Interviewer: The target is a pyridoxamine 5'-phosphate oxidase N-terminal domain-containing protein from Candidatus Wolfebacteria.

Target sequence: MNLTEKQKELLNRRKVVALATASKDADPQVTFVEINLVEDDDLVFTDNQMTTARNNILENGKVVLMAFEQDYGYCLKLFGTAQYHTGGERFEYVKHLADNEGFSPRAAVVITIEHVIEFS

Starting nanobody, numbered sequentially: QVQLVESGGGLVQPGGSLRLSCVDSRSSSSLNYRNWYRQAPGKERELVAALRVFGETAYADSVKGRFTISRDNAKNTVYLQMRDLKPEDTAVYYCNLREVGSPESGPWGQGTQVTVSS

Structure prediction before any mutation:
Amino acid sequence: MNLTEKQKELLNRRKVVALATASKDADPQVTFVEINLVEDDDLVFTDNQMTTARNNILENGKVVLMAFEQDYGYCLKLFGTAQYHTGGERFEYVKHLADNEGFSPRAAVVITIEHVIEFS
Amino acid sequence: QVQLVESGGGLVQPGGSLRLSCVDSRSSSSLNYRNWYRQAPGKERELVAALRVFGETAYADSVKGRFTISRDNAKNTVYLQMRDLKPEDTAVYYCNLREVGSPESGPWGQGTQVTVSS
């Protein structure tokens, strides 16, 4: 599904977001990620040093992202499916990002957005 | 504007240690990368250590295992602990902030000189 301009504006400004994943046995995990790219219907971030979240994504791709204004006056929950790319165009993109200077990316994680819940 | 002040440099013998400090004199967003760079005479500035907002770190291969980046948010300070210093570590060291997702590095300060000589 396509993100609205308002939703994309929040994500481009609040790049550090919470990522929720779960194992196949529903053991939950939450961590922070930095969004590297916001497109109409997907998001990209980099796996440099993820641990449990990486394992969960490789087992199953079900994720929730949460972003919000610093004052909590506008919040997004983004539900989607994650794909783990160790090669190809998206991986080459994250390898060459200035944000990843000094790091050795293991993968690009691409989240296809399935639905969004807004709170204001 | 962000103003970064580096300190703690000096002259040391090979094998010695120094701790560099970088103080941000203004309140800054928690969404900043905090990086150390160095520049030796006649060479380009190179990234030495990087610290992400949530504690991920990266180091140049030449300093891995010898240098440690850290921060104290209460003091708005970033540190570079340098151990087992070598003559090739001689350079002016700079800290720099970069907002996550920003194409710009902030302005560069004067840096702090580290000289390792036998």
């Amino acid at each position: 599904m396509n993100l609205t301009e308002k939703q994309k504006e929040l994500l481009n400004r609040r790049k550090v977001v919470a990522l929720a994943t779960a194992s196949k046995d529903a053991d939950p995990q939450v961590t922070f990620v930095e969004i590297n790219l916001v497109e109409d219907d997907d998001l990209v971030f980099t796996d440099n040093q993820m641990t449990t979240a990486r394992n969960n994504i490789l087992e199953n791709g079900k994720v929730v992202l949460m972003a919000f204004e610093q004052d909590y006056g506008y919040c997004l929950k983004l539900f989607g499916t994650a794909q783990y790319h160790t090669g190809g165009e998206r991986f080459e993109y994250v390898k060459h990002l200035a944000d990843n200077e000094g790091f050795s990316p293991r993968a690009a994680v691409v989240i296809t957005i399935e639905h969004v819940i807004e709170f204001s | 504007q962000v103003q970064l002040v580096e300190s703690g440099g000096g002259l040391v013998q090979p094998g010695g240690s120094l701790r560099l400090s970088c103080v941000d004199s203004r309140s800054s967003s928690s969404l900043n990368y905090r990086n150390w760079y160095r520049q030796a005479p006649g060479k380009e500035r190179e990234l030495v250590a990087a610290l992400r907002v949530f504690g991920e770190t990266a180091y140049a291969d030449s300093v891995k295992g010898r240098f440690t980046i850290s921060r104290d948010n209460a003091k708005n300070t970033v540190y570079l602990q340098m151990r087992d210093l070598k003559p090739e570590d001689t350079a002016v060291y700079y800290c720099n902030l970069r907002e996550v997702g920003s194409p710009e590095s902030g302005p560069w300060g004067q840096g702090t000189q580290v000289t390792v000589s036998s």

Designer: Every structure and binding effect here is computed, not measured.

Interviewer: The binder's A50, in CDR2, rests against the target's F103. Should I expect A50F to change binding?

Designer: Yes, much for the worse: the prediction gives no reliable bound arrangement. There is probably room for a methyl group here, but not a ring.

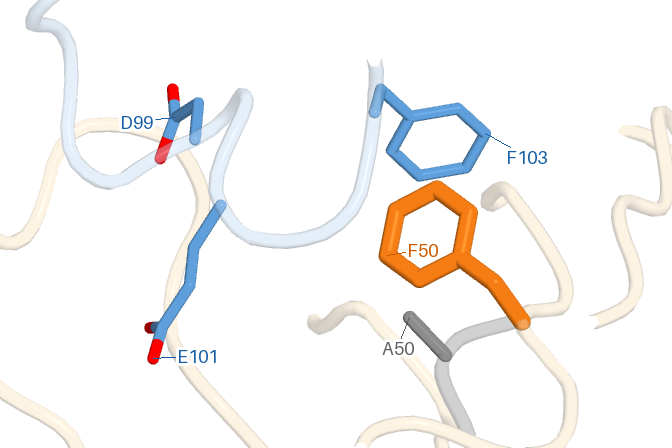
A50F near target D99, E101 and F103, with the old side chain gray, the new one orange and target residues blue. These views use one predicted model apiece and draw its polar contacts as dashes; the text goes by what most predictions agree on, which may be fewer bonds.

Interviewer: Y59, in CDR2, has no lasting contact with the target. Where does Y59L stand relative to the parent sequence?

Designer: About level in predicted binding, so tyrosine stays. Leucine makes no lasting contact either, which likely explains the indifference.

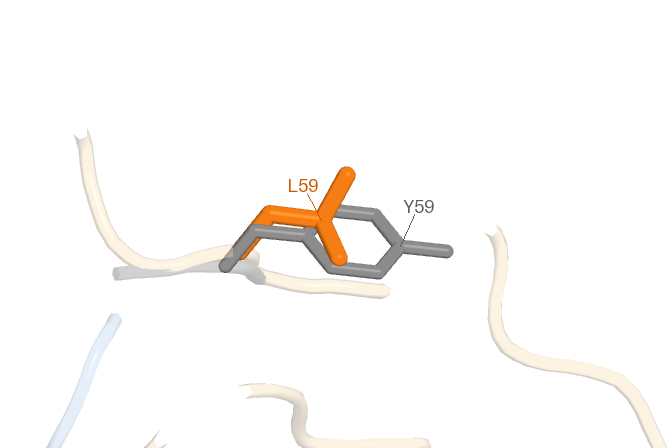
Y59L, with no target residue close enough to draw.

Interviewer: In CDR3, the backbone of G101 hydrogen-bonds to target D99. Does G101D bring stronger binding?

Designer: No, predicted binding weakens. Aspartate only grazes target N12 and K15, the backbone bond disappears, and binder L31 leaves target V16. The loop may need glycine's flexibility to reach D99.

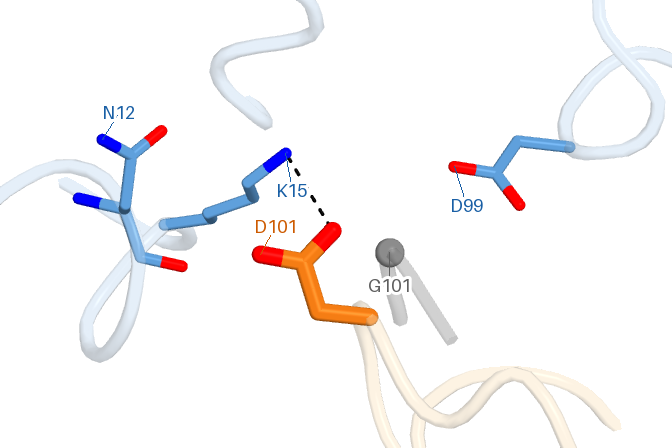
G101D with target N12, K15 and D99.

Interviewer: Binder R98, in CDR3, lies against target A98. Suppose I claim R98Y binds better. Do you agree?

Designer: I disagree; it is predicted to bind far worse, with no dependable placement on the target. A rigid ring may be a poor substitute for a flexible, positive side chain beside target D99 and E101.

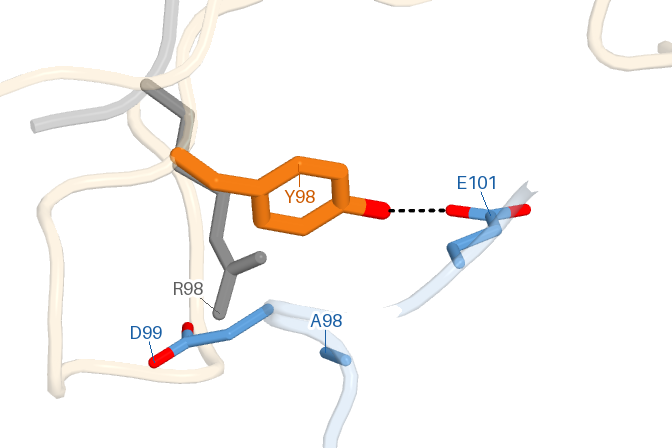
R98Y with target A98, D99 and E101.

Interviewer: Take that same arginine against target A98. What do you predict for complex formation with R98E?

Designer: It is predicted to be strongly disfavoured, and no convincing complex emerges. Glutamate would bring negative charge to an already acidic patch, so repulsion is plausible.

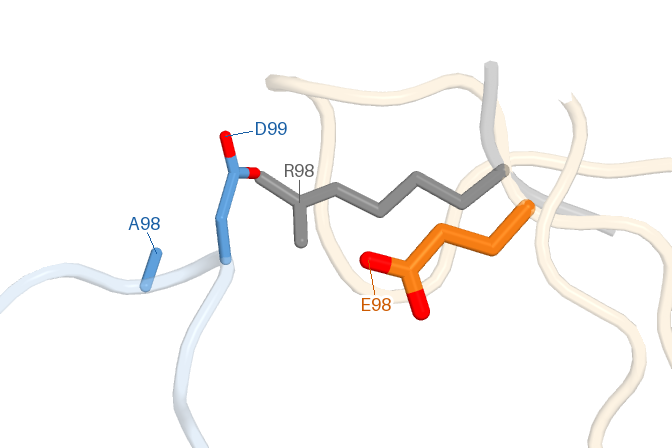
R98E with target A98 and D99.

Interviewer: Back to binder G101 and its backbone bond to target D99. Is G101P deleterious?

Designer: Yes, severely in the prediction, which leaves the binding geometry uncertain. Proline stiffens the backbone and has no amide hydrogen to donate. Like the aspartate result, this suggests the loop depends on glycine.

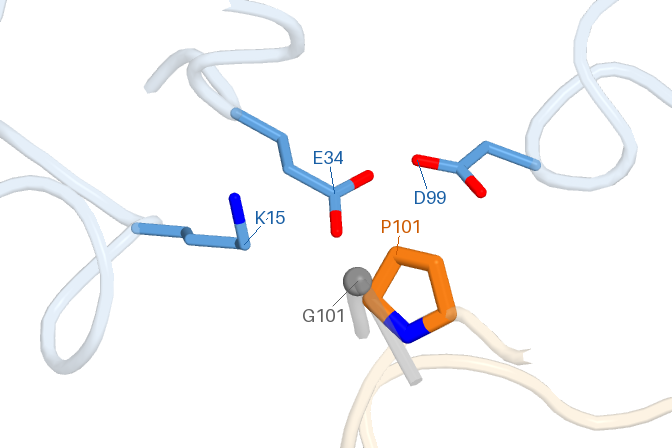
G101P with target K15, E34 and D99.

Interviewer: R52, in CDR2, touches target F103, forms a salt bridge with E34, and hydrogen-bonds to N100 and the D99 backbone. Would R52E leave binding intact?

Designer: No, predicted binding falls sharply, with no trustworthy fit. Glutamate cannot donate those hydrogen bonds and would probably repel target E34.

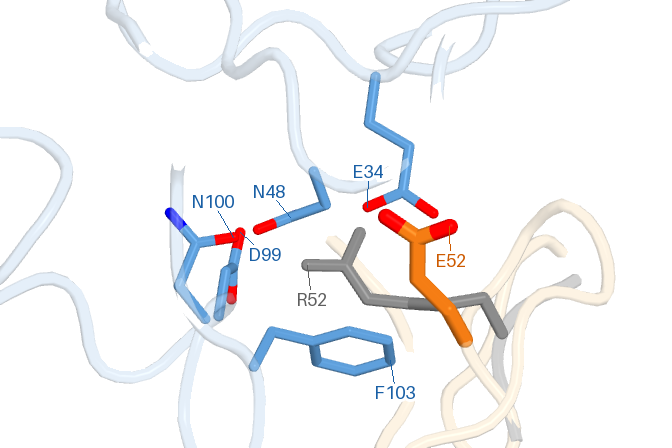
R52E laid onto the parent's pose, with target E34, D99, N100 and F103.

Interviewer: F54, in CDR2, sits against target V16, F32 and E34. How does F54L compare with the parent?

Designer: It comes out ahead in predicted binding and becomes the parent sequence. Leucine keeps target V16 and F32 and trades E34 for V33. A smaller, branched side chain may fit this largely hydrophobic strand surface better.

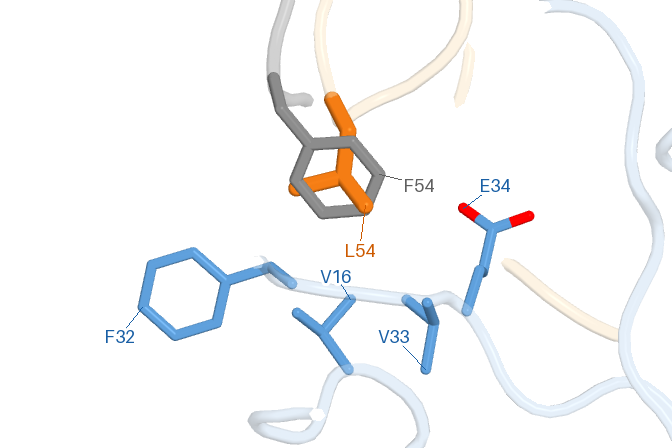
F54L with target V16, F32, V33 and E34.

Interviewer: E56, in CDR2, touches target Q49 and F103 and hydrogen-bonds to the Q49 backbone. Does E56H strengthen binding?

Designer: No, it is predicted to weaken it greatly. Histidine touches the same residues but loses the hydrogen bond, and binder Y37 stops packing against target E101. Glutamate's reach and ability to accept hydrogen bonds probably matter here.

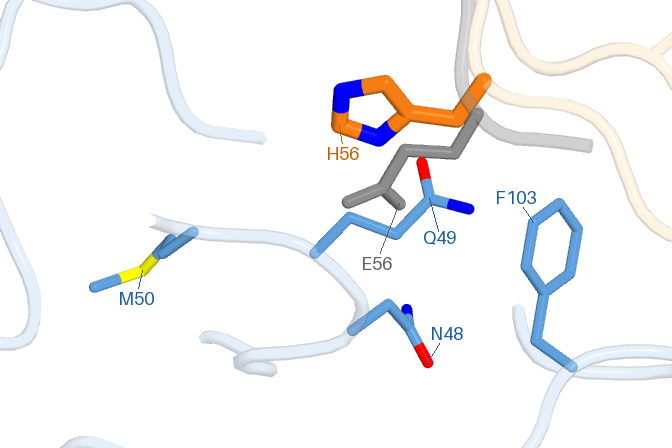
E56H with target N48, Q49, M50 and F103.

Interviewer: Binder R52 now pairs with target E34, hydrogen-bonds to N100 and touches F103. Would you agree that R52K makes a better binder?

Designer: I agree, it is predicted to bind better, and it joins F54L in the parent. Lysine keeps the target N100 bond and F103 contact, packs against N100 and bonds to the D99 backbone. The E34 salt bridge goes, as does binder Y37's packing against target E101. A positive hydrogen-bond donor seems to matter more than that particular bridge.

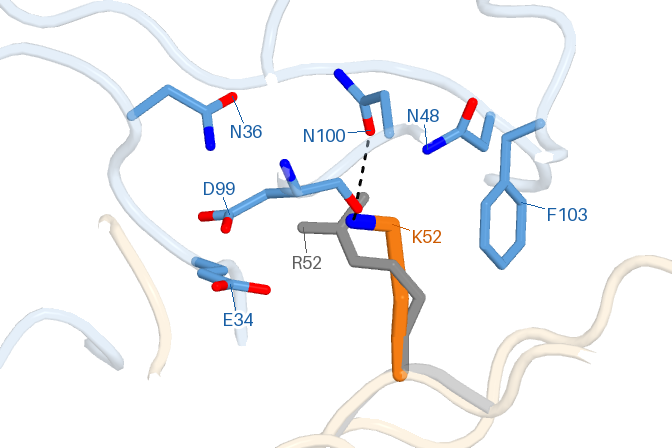
R52K with target E34, D99, N100 and F103.

Interviewer: In this parent, binder R98 touches target A98 and forms a salt bridge with E101. How would R98V affect complex formation?

Designer: It is predicted to be disfavoured. Valine touches target A98 and D99 but cannot form the bridge. Binder L54, V100 and S102 gain backbone hydrogen bonds, while E56 loses its bonds to target N48 and Q49, and K52 its packing against N100. All the replacements tried suggest this site prefers a long, positive side chain.

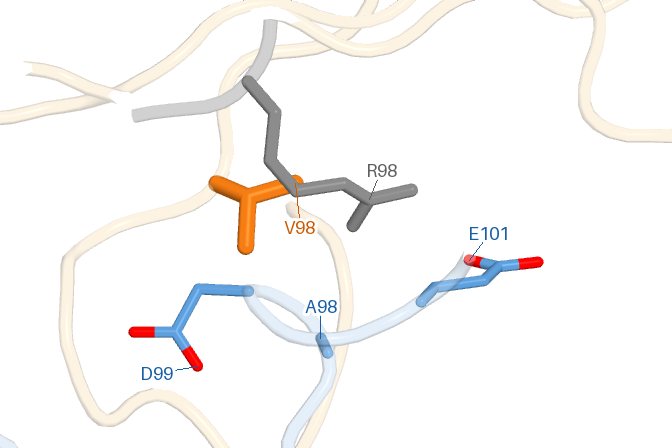
R98V with target A98, D99 and E101.

Interviewer: A58, in CDR2, leans on target F103. Does A58F harm binding?

Designer: Yes, according to the prediction. The ring reaches target G102 as well as F103, but binder K52 loses its packing against N100. Added bulk may hold the target loop away.

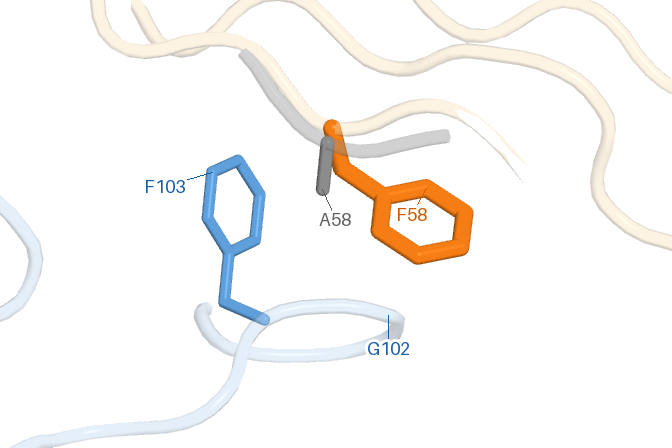
A58F with target G102 and F103.

Interviewer: Y33, in CDR1, touches target E34 and D99 and hydrogen-bonds to E34. Should I expect Y33K to change binding?

Designer: Yes, for the better in the prediction, so the parent takes this mutation too. Lysine stays against target D99 and hydrogen-bonds to the backbones of A98 and E101. Its charge likely suits the exposed carbonyl oxygens where that helix ends. The gain comes despite binder R98 losing its bridge to target E101 and K52 its packing against N100, so neither seems essential.

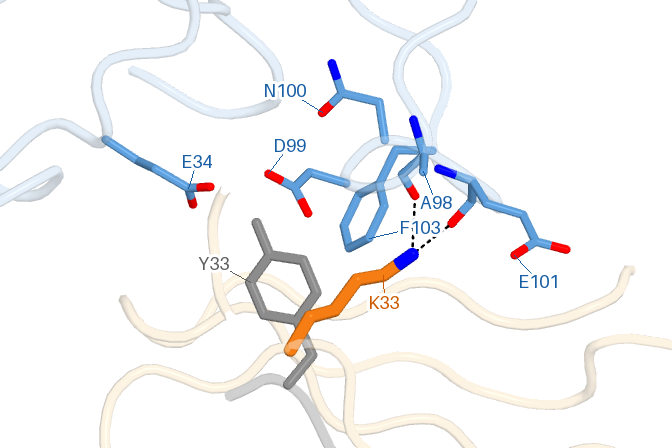
Y33K with target E34, A98, D99 and E101.

Interviewer: Binder A58 now touches both target G102 and F103. Where does A58I stand against the parent?

Designer: Far behind in predicted binding. Isoleucine keeps those contacts, but binder A50 loses target F103. As with phenylalanine, I infer that a larger side chain disturbs a close fit.

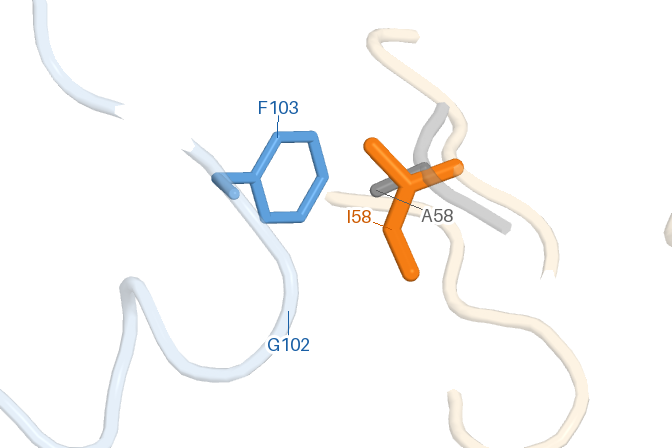
A58I with target G102 and F103.

Interviewer: V100, in CDR3, rests against target K15 and E34. Does V100I bind more strongly?

Designer: No, predicted binding roughly matches the parent, which keeps valine. Isoleucine touches the same residues, so its extra carbon apparently adds little.

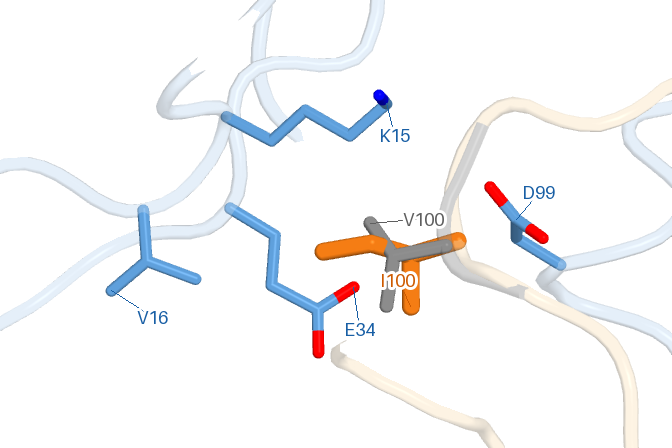
V100I with target K15, V16, E34 and D99.

Interviewer: L31, in CDR1, now just brushes target R14. Say I claim L31F is a better binder. Agree or disagree?

Designer: Disagree; it is predicted to bind worse. Phenylalanine finds no lasting contact. Binder N32 gains hydrogen bonds to target E34 and D99, and R98 a salt bridge to D99, but binder V100 leaves target E34 and G101 loses its bond to D99. The ring may shift neighbouring loops, though the contacts don't clearly explain the net loss.

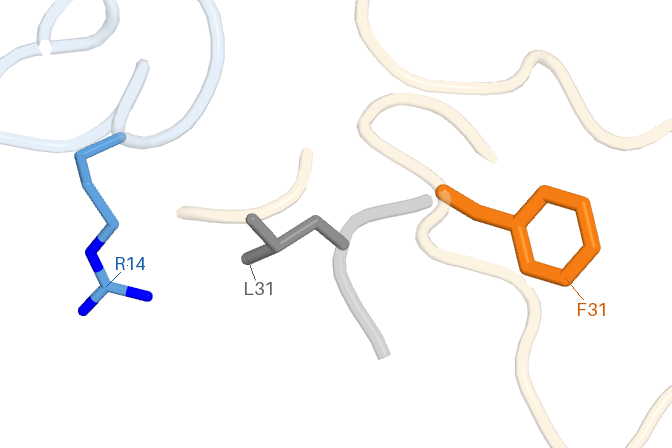
L31F with target R14.

Interviewer: Which design is best overall?

Designer: The one carrying Y33K, R52K and F54L. It is predicted to bind far better than the start, with a confidently modelled interface.

Its sequence is: QVQLVESGGGLVQPGGSLRLSCVDSRSSSSLNKRNWYRQAPGKERELVAALKVLGETAYADSVKGRFTISRDNAKNTVYLQMRDLKPEDTAVYYCNLREVGSPESGPWGQGTQVTVSS

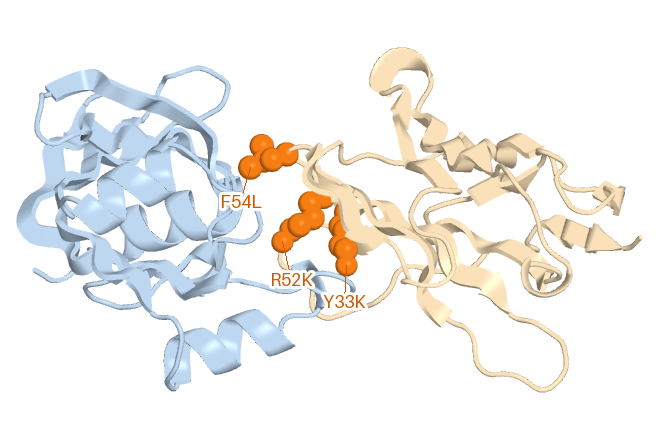
The final complex, with the target pale blue, the binder pale orange and side chains differing from the start as orange spheres.

Interviewer: What does this target want from a binder?

Designer: The predictions favour positive, flexible side chains facing the target's acidic stretch from A98 to E101: lysines at binder 33 and 52, which bond to its backbone, and arginine at 98. Framework Y37 and L47 also meet target E101, though neither was varied.

They favour leucine over phenylalanine at binder 54, against target V16, F32 and V33, and small alanines at 50 and 58, beside target F103. Glutamate suits binder 56, bonding to target N48 and Q49, and glycine suits 101, where the backbone reaches target D99. Binder 100 accepts valine or isoleucine, and 59 tyrosine or leucine.

They argue against negative charge at binder 52 or 98, bulk at 50 or 58, phenylalanine at 31, histidine at 56, and giving up either R98 or G101.